The target is a T9SS C-terminal target domain-containing protein from Mariniphaga sediminis, and the binder is a 120-residue nanobody. The site asks two things of a binder at once. Its strands present a greasy surface, with Phe27, Leu33, Leu62 and Ala64 wanting to be covered. Around that surface lie polar and charged groups, among them Ser25, Gln32, Gln36 and Glu66, which lose their contact with water when a binder settles over them and need something in return. The binder must therefore place oily and polar side chains precisely, side by side.

Everything described here, structures and effects alike, is computed from predicted models of the interface; nothing has been measured.

Each mutant is compared with the baseline, the best design so far. Both chains are numbered sequentially from their first residue.

Target sequence: MVFFSSASQKIQMRANDQDGTMAVSLFSPGGQLVRQNTLRSTGRNGLVDIFCTRGLSPGLYLVAIEMEKEIQCSKIVIFK

Starting nanobody, the first baseline: DVQLVESGGGLVQPGGSLRLSCAASGDIRRFNGVGWYRQAPGKQRELVATINSGDSTQYADSVKGRFTISRDNAKNTVYLQMNSLRPEDTAVYYCNALYLPSMSYLRRYWGQGTLVTVSS

This is the structural model for those sequences.
Amino acid sequence: MVFFSSASQKIQMRANDQDGTMAVSLFSPGGQLVRQNTLRSTGRNGLVDIFCTRGLSPGLYLVAIEMEKEIQCSKIVIFK
Amino acid sequence: DVQLVESGGGLVQPGGSLRLSCAASGDIRRFNGVGWYRQAPGKQRELVATINSGDSTQYADSVKGRFTISRDNAKNTVYLQMNSLRPEDTAVYYCNALYLPSMSYLRRYWGQGTLVTVSS
């Protein structure tokens, strides 16, 4: 589950129990790649910060989360 | 089908420079982002640098100020200029392209990799 926190200006996800490497990508409303990161899931449950949204315009963004065998895409609204 | 072919890897002394090239089989401008990842022995693959369709760049902190990514649309080629190389930069470097045909679907393309060894 991926969501935007306006209080912290972060995109966060609730971690699952799987250990592994995730590639995360953030695309602007126009489809431009804005942020990329590689994160390691440790298998602990909790909230994980995946992107800082400071300096990004408000709007609808796409977050892509890639694990070894699958890609999940989530639409996130960023506002100030 | 998109193919990415890396070149320019090799053996270099610490402090040296290398320029990696990534040639794409199609129009590189259709990609939402193109970049470089690397994987050292025993380590996980990590992001090195990206350049988006609007020429904005992002770098890993470990390479900022030393590496420069650029794109030549006429040649369908992305470059990584690596200066001030260190032994910890030793890795296989992979070219990577992202294609987002809709706001709900992502394709990622990988090259085969080119080895960079930084050793005295």

### Position 107

The binder is altered by p.Arg107Lys, in CDR3. Its predicted grip on the target is kept as it was, and the baseline stands. Arg107 has no steady contact with the target, and neither does Lys107. The change also preserves the positive charge, so there is probably little here for the target to notice.

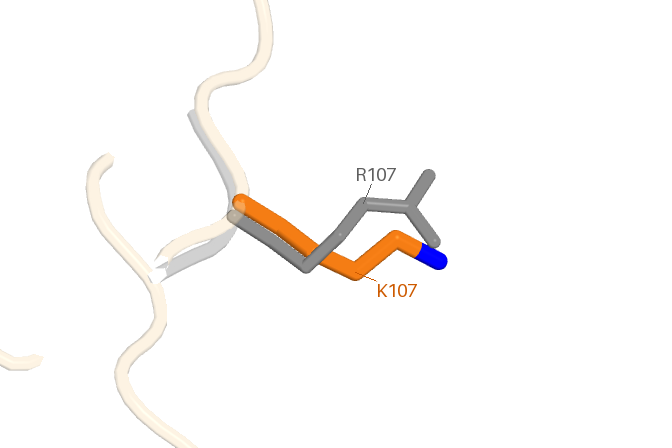
Close-up of p.Arg107Lys, with the old side chain in gray and the new one in orange; no target residue is close enough to be drawn in blue. Throughout, dashed lines are the polar contacts of just the one model drawn; the text follows the consensus of the predictions, so the two can differ.

### Position 32

p.Asn32Leu, in CDR1, seems to diminish predicted affinity, so the baseline keeps Asn32. That side chain lies against the target's Phe27 and Gly31 and hydrogen-bonds to the backbone of Gly31. Leu32 has no reliably modelled contacts. Leucine is oily and cannot make that hydrogen bond, which is a likely reason for the loss.

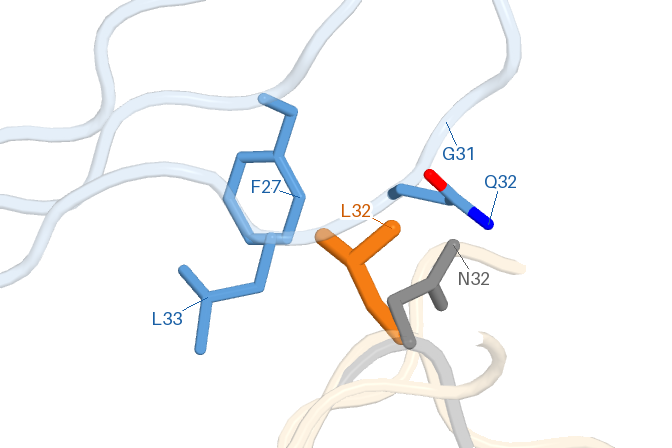
Close-up of p.Asn32Leu, laid onto the earlier design's pose, with target residues Phe27, Gly31, Gln32 and Leu33.

### Positions 58, 100 and 108

Let's talk about p.Gln58Trp in CDR2, made together with p.Leu100Ile and p.Arg108Lys in CDR3. The trio is predicted to hurt binding to the target, and it is dropped. In the baseline, Gln58 covers Arg35 and Gln36, Leu100 covers Phe27 and Leu62, and Arg108 forms a salt bridge with Glu66. None of the replacements settles into a trustworthy position. Lys108 keeps the positive charge and Ile100 stays oily, so the bulk of Trp58 may matter, but the trio cannot be untangled.

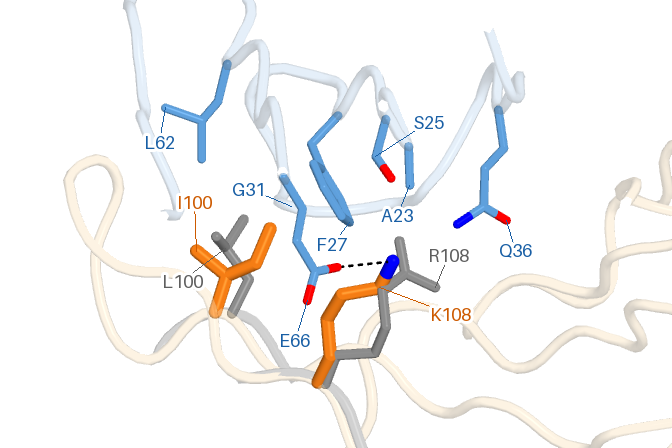
Close-up of p.Arg108Lys and p.Leu100Ile, with target residues Ala23, Ser25, Phe27, Gly31, Gln36, Leu62 and Glu66.

### Positions 33, 54 and 104

Model output for p.Gly33Met in CDR1, p.Gly54Ser in CDR2 and p.Ser104Ile in CDR3: impaired binding to the target. The baseline stays. The original residues are small and only graze the target, at Leu33, Gln32 and Cys73 respectively. All three replacements are larger, and the model places none of them with confidence. Crowding is a plausible cause, though which residue is responsible remains open.

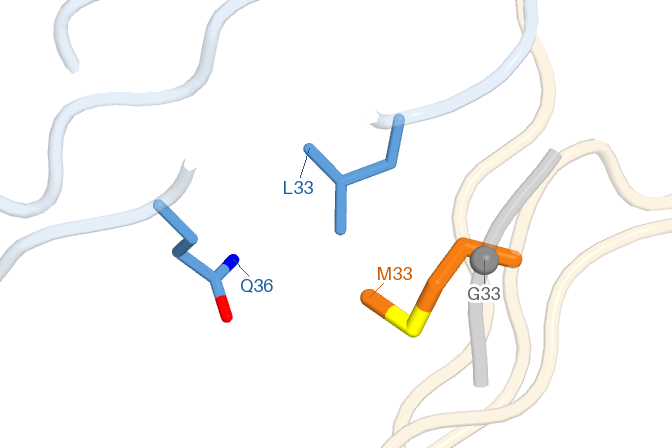
Close-up of p.Gly33Met, with target residues Leu33 and Gln36.

### Positions 104, 105 and 106

Honestly, the p.Ser104Phe, p.Tyr105Lys and p.Leu106Glu mutant looks like a step backward in the predictions, and none of its CDR3 changes is kept. Ser104 and Tyr105 merely skim Cys73, whereas Leu106 rests on Phe27. The new contacts are unresolved. Glu106 would put a negative charge where an oily side chain met an aromatic ring, which probably contributes, but its two neighbors change as well.

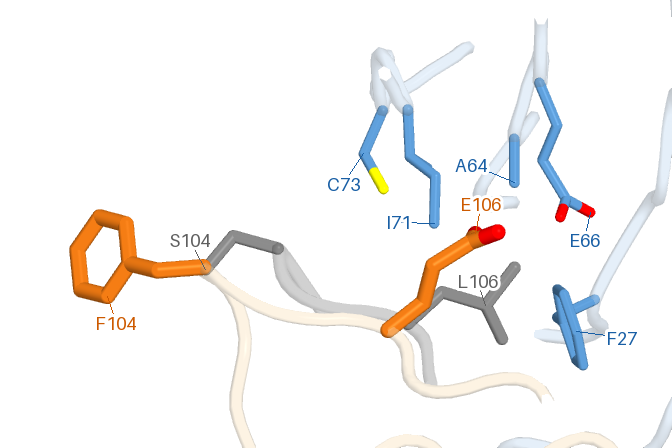
Close-up of p.Leu106Glu and p.Ser104Phe, laid onto the earlier design's pose, with target residues Phe27, Ala64, Glu66, Ile71 and Cys73.

### Positions 53, 54 and 103

Predicted binding after p.Ser53Thr and p.Gly54Ile in CDR2, with p.Met103Ser in CDR3, is the same, and the baseline does not move. Ser53 and Gly54 sit at the edge of Gln32, while Met103 covers Leu62. Serine is smaller and more polar than methionine, so some cost might be expected there. None shows, and with the new side chains poorly resolved, the contacts do not say why.

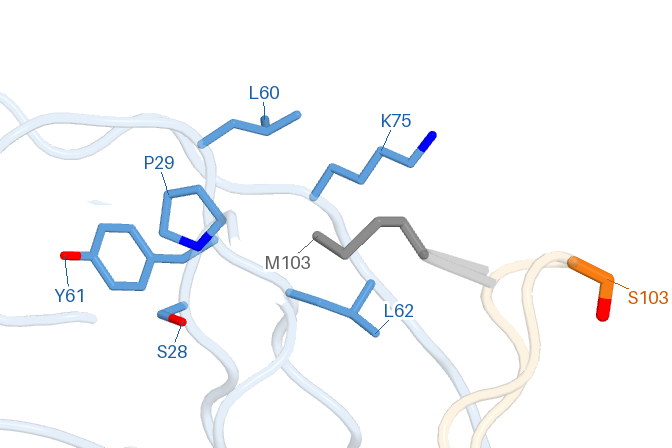
Close-up of p.Met103Ser, laid onto the earlier design's pose, with target residues Ser28, Pro29, Leu60, Tyr61, Leu62 and Lys75.

### Position 54

The binder is altered by p.Gly54Ala alone, in CDR2. Its modelled grip on the target is kept as it was, and Gly54 remains in the baseline. Glycine makes only marginal contact with Gln32, and so does alanine. One small methyl group apparently adds too little to matter.

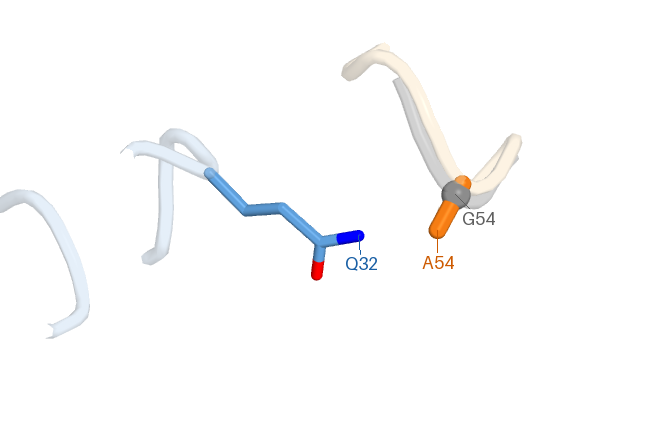
Close-up of p.Gly54Ala, with target residue Gln32.

### Positions 100 and 102

p.Leu100Thr with p.Ser102Asn, both in CDR3, seems to enhance predicted affinity, and the pair is carried forward as the new baseline. Thr100 still covers Phe27 and Leu62, as Leu100 did, while position 102 has no steady contact before or after. Elsewhere, Met103 now reaches Phe27 and Leu106 reaches Ala64, though Gln58 no longer rests on Gln36. The gain may come from this wider oily contact, but the two changes are not separated.

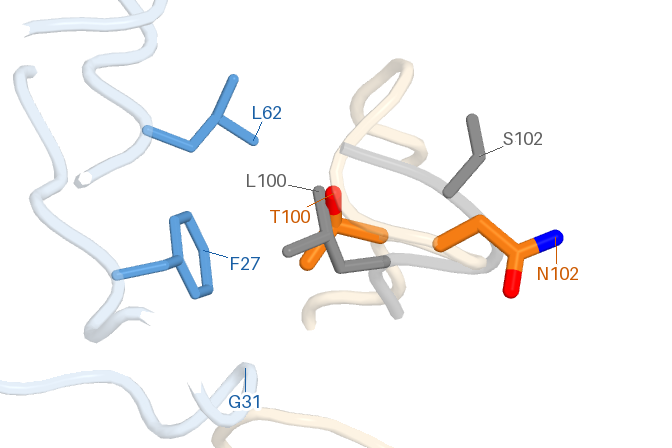
Close-up of p.Leu100Thr and p.Ser102Asn, with target residues Phe27, Gly31 and Leu62.

### Positions 32, 105 and 108

Let's talk about p.Asn32Thr in CDR1, combined with p.Tyr105Phe and p.Arg108Ala in CDR3. It is predicted to hurt binding to the target badly, so the baseline holds. Asn32 hydrogen-bonds to Gly31 and, through its own backbone, to Leu33. Tyr105 only brushes Cys73. Arg108 pairs with Glu66, and alanine has no charge to replace it. That missing salt bridge is a reasonable suspect, though not a proven one, since no replacement is clearly placed.

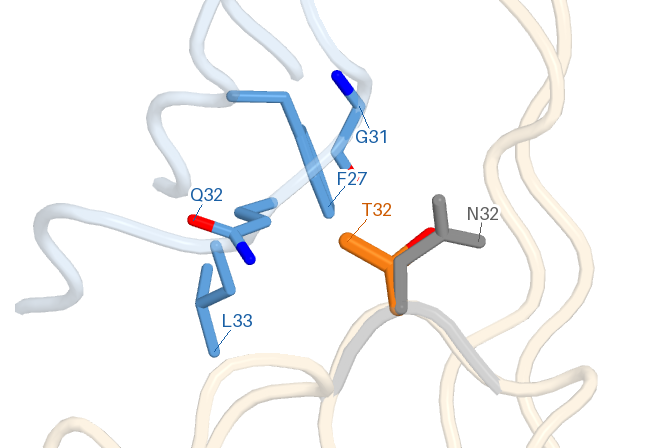
Close-up of p.Asn32Thr, laid onto the earlier design's pose, with target residues Phe27, Gly31, Gln32 and Leu33.

### Positions 58, 98 and 105

Model output for p.Gln58Met in CDR2, with p.Leu98Phe and p.Tyr105Arg in CDR3: greatly improved binding to the target. All three changes join the baseline. Gln58 had only light contact with Val34, Arg35 and Gln36; Met58 lies firmly on Leu33, Val34 and Arg35. Phe98 keeps Leu98's partners, Phe27 and Leu33, and Arg105 lightly touches Leu62 as well as Cys73. Asn32 loses its hydrogen bonds to Gly31 and Leu33, so the gain seems to outweigh a real cost. Larger oily contact is the likeliest source, but the credit is shared.

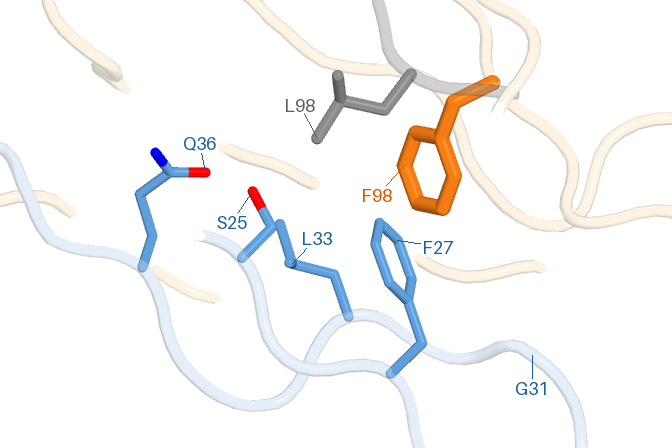
Close-up of p.Leu98Phe, with target residues Ser25, Phe27, Gly31, Leu33 and Gln36.

### Positions 98, 105 and 108

Honestly, the p.Phe98Trp, p.Arg105Ser and p.Arg108Gly mutant looks like a large step backward in the predictions, and the baseline is retained. Phe98 covers Phe27 and Leu33, Arg105 has its light touch on Leu62 and Cys73, and Arg108 holds Glu66. The replacements have no dependable placement. Two positive charges disappear, including the one paired with Glu66, which may explain much of the loss; the part played by Trp98 cannot be isolated.

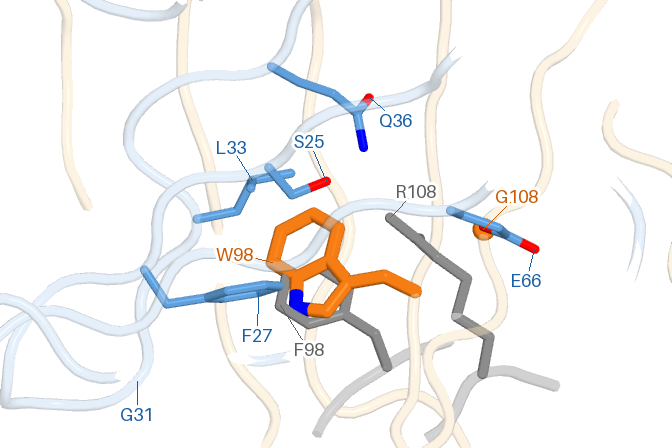
Close-up of p.Phe98Trp and p.Arg108Gly, with target residues Ser25, Phe27, Gly31, Leu33, Gln36 and Glu66.

### Positions 50 and 100

Predicted binding after p.Thr50Lys in CDR2 and p.Thr100Arg in CDR3 is far weaker, so both threonines stay. Thr50 rests on Leu33, and Thr100 on Phe27 and Leu62. Each change swaps a compact, neutral side chain for a long, charged one beside oily residues. That mismatch probably accounts for the drop, although the share of each is unknown.

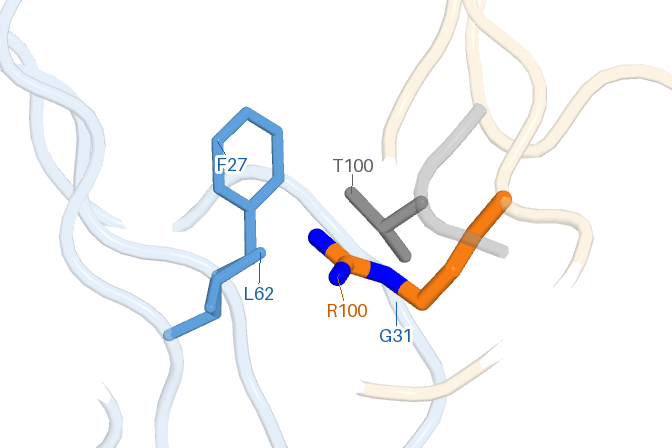
Close-up of p.Thr100Arg, laid onto the earlier design's pose, with target residues Phe27, Gly31 and Leu62.

### Position 98

The binder is altered by p.Phe98Thr alone, in CDR3. Its predicted grip on the target is severely loosened, and Phe98 stays in the baseline. Phe98 lies on Phe27 and Leu33, whereas Thr98 has no clear contacts. Threonine is smaller, more polar and lacks an aromatic ring, so it likely covers this oily patch poorly.

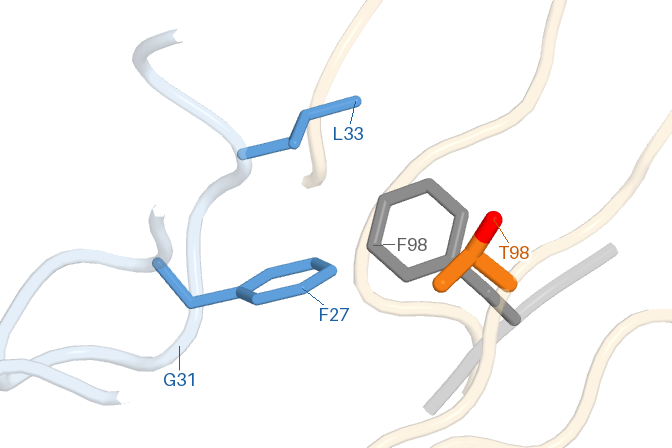
Close-up of p.Phe98Thr, with target residues Phe27, Gly31 and Leu33.

### Position 106

p.Leu106His, a single change in CDR3, seems to diminish predicted affinity sharply, and the baseline keeps Leu106. Leucine contacts Phe27, Ala64 and Glu66; histidine's contacts cannot be read with confidence. Its polar ring is probably a poor substitute for an oily side chain against Phe27 and Ala64.

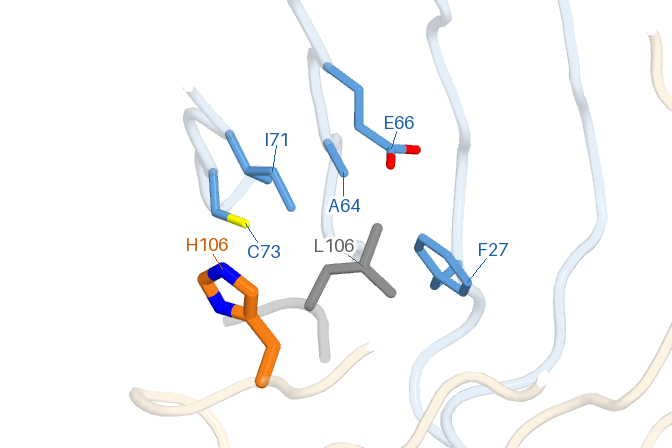
Close-up of p.Leu106His, laid onto the earlier design's pose, with target residues Phe27, Ala64, Glu66, Ile71 and Cys73.

### Positions 104, 105 and 106 again

Let's talk about p.Ser104Phe, p.Arg105Ile and p.Leu106Tyr, all in CDR3. The combination is predicted to hurt binding to the target severely, and the baseline stands. Ser104 and Arg105 make light contacts around Leu62 and Cys73, with Ser104 also near Lys75, while Leu106 is the firmer anchor. Two bulky aromatic rings arrive side by side, so crowding is possible, but the new positions are too uncertain to test that.

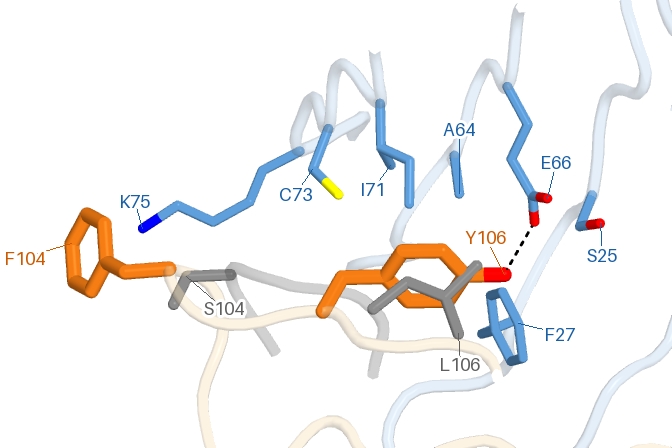
Close-up of p.Leu106Tyr and p.Ser104Phe, with target residues Ser25, Phe27, Ala64, Glu66, Ile71, Cys73 and Lys75.

### Positions 98 and 105

Model output for p.Phe98Leu with p.Arg105Asp, both in CDR3: strongly impaired binding to the target. Neither is adopted. Leu98 still touches Phe27 and Leu33, and Asp105 still grazes Leu62 and Cys73. Asn32 even regains its hydrogen bond to Gly31, though Thr50 loses Leu33 and Asn52 loses Gln32. The contacts alone do not explain so large a drop. Lost aromaticity at 98 and reversed charge at 105 are both candidates.

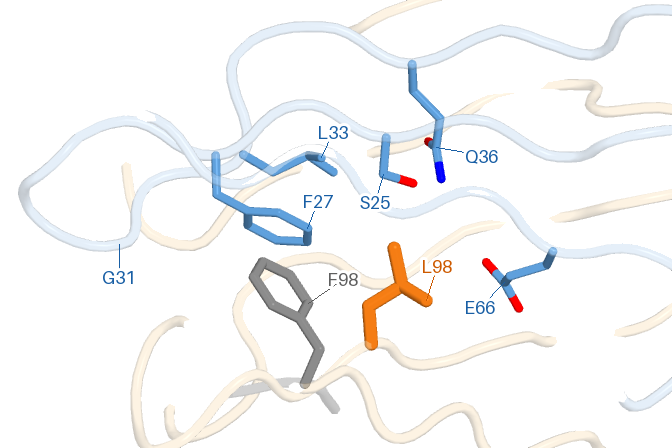
Close-up of p.Phe98Leu, with target residues Ser25, Phe27, Gly31, Leu33, Gln36 and Glu66.

### Position 106 again

Honestly, the p.Leu106Ile mutant looks like a step backward in the predictions, so Leu106 remains. Ile106 keeps Phe27 but gives up Ala64 and Glu66. The two side chains are equally oily and equal in size, differing only in where they branch, so shape is the likely issue.

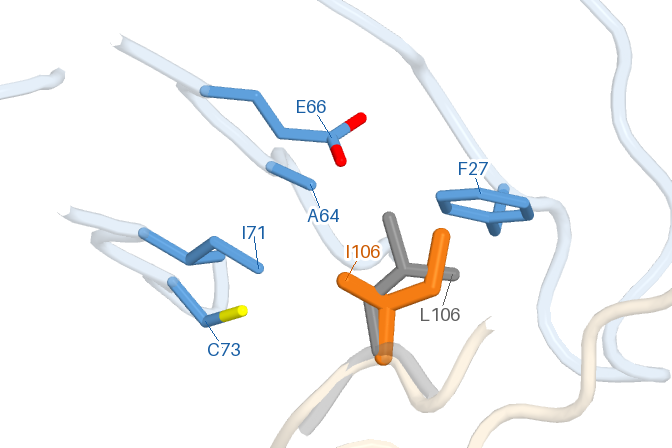
Close-up of p.Leu106Ile, with target residues Phe27, Ala64, Glu66, Ile71 and Cys73.

### Position 54 again

Predicted binding after p.Gly54Asn, a single change in CDR2, is stronger, and Asn54 enters the baseline. Gly54 barely meets Gln32, while Asn54 lies squarely against it. Asparagine offers a polar side chain where glycine has none, which plausibly suits a polar glutamine.

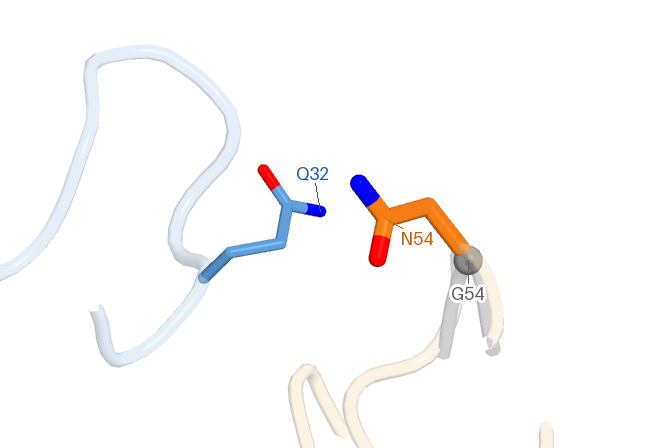
Close-up of p.Gly54Asn, with target residue Gln32.

### Positions 105 and 106

The binder is altered by p.Arg105Ala and p.Leu106Glu, in CDR3. Its predicted grip on the target is greatly loosened, and the baseline is unchanged. Leu106 covers Phe27, Ala64 and Glu66; Glu106 has no well-defined contacts. A negative charge beside Glu66 and oily neighbors is likely unwelcome, though losing Arg105 may add to the damage.

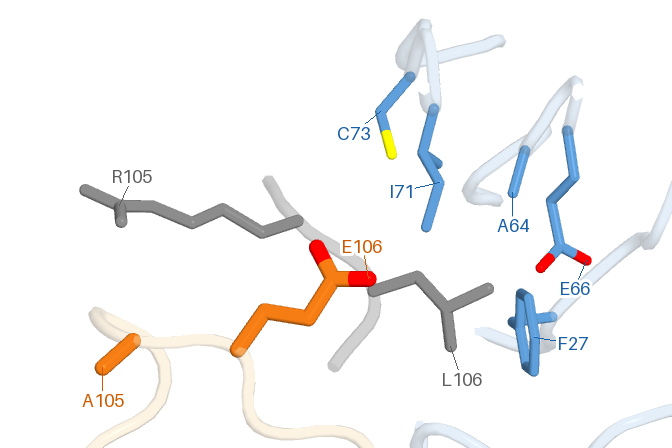
Close-up of p.Leu106Glu and p.Arg105Ala, laid onto the earlier design's pose, with target residues Phe27, Ala64, Glu66, Ile71 and Cys73.

### The best design and what the target wants

The best design is the p.Gly54Asn mutant, which also carries Met58, Phe98, Thr100, Asn102 and Arg105. It is predicted to bind far better than the starting nanobody, with moderate confidence in its modelled interface.

Final nanobody: DVQLVESGGGLVQPGGSLRLSCAASGDIRRFNGVGWYRQAPGKQRELVATINSNDSTMYADSVKGRFTISRDNAKNTVYLQMNSLRPEDTAVYYCNAFYTPNMSRLRRYWGQGTLVTVSS

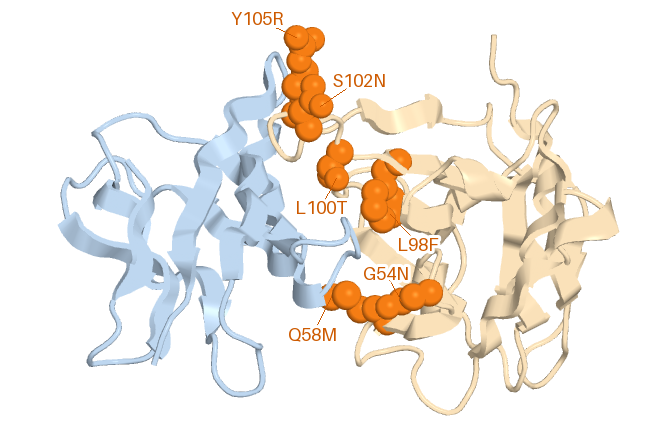
The whole final complex, with the target in pale blue, the binder in pale orange and the side chains that differ from the start as orange spheres.

The predictions favor an oily core with polar contacts at its rim. In CDR3, position 98 wants a large aromatic side chain over the target's Phe27 and Leu33: phenylalanine arrives with a winning trio, and threonine alone is very costly. Position 106 wants leucine specifically, since isoleucine and histidine each fail alone. Position 100 accepts compact threonine on Phe27 and Leu62, while arginine there falls within a failed pair.

In CDR2, Met58 appears to suit Leu33, Val34 and Arg35, though it was never tested alone. Asn54 is better supported: it helps by itself, against Gln32, where alanine changes nothing. In CDR1, a polar Asn32 is preferred to leucine.

Arg108 is best kept for its salt bridge with Glu66; every mutant that replaces it does worse, always alongside other changes. Arg105 carries similar doubt, because it came in and was challenged only in combinations. What to avoid, on present evidence, is charge placed against the oily core, polar substitutes for Phe98 or Leu106, and added bulk where the fit is already close.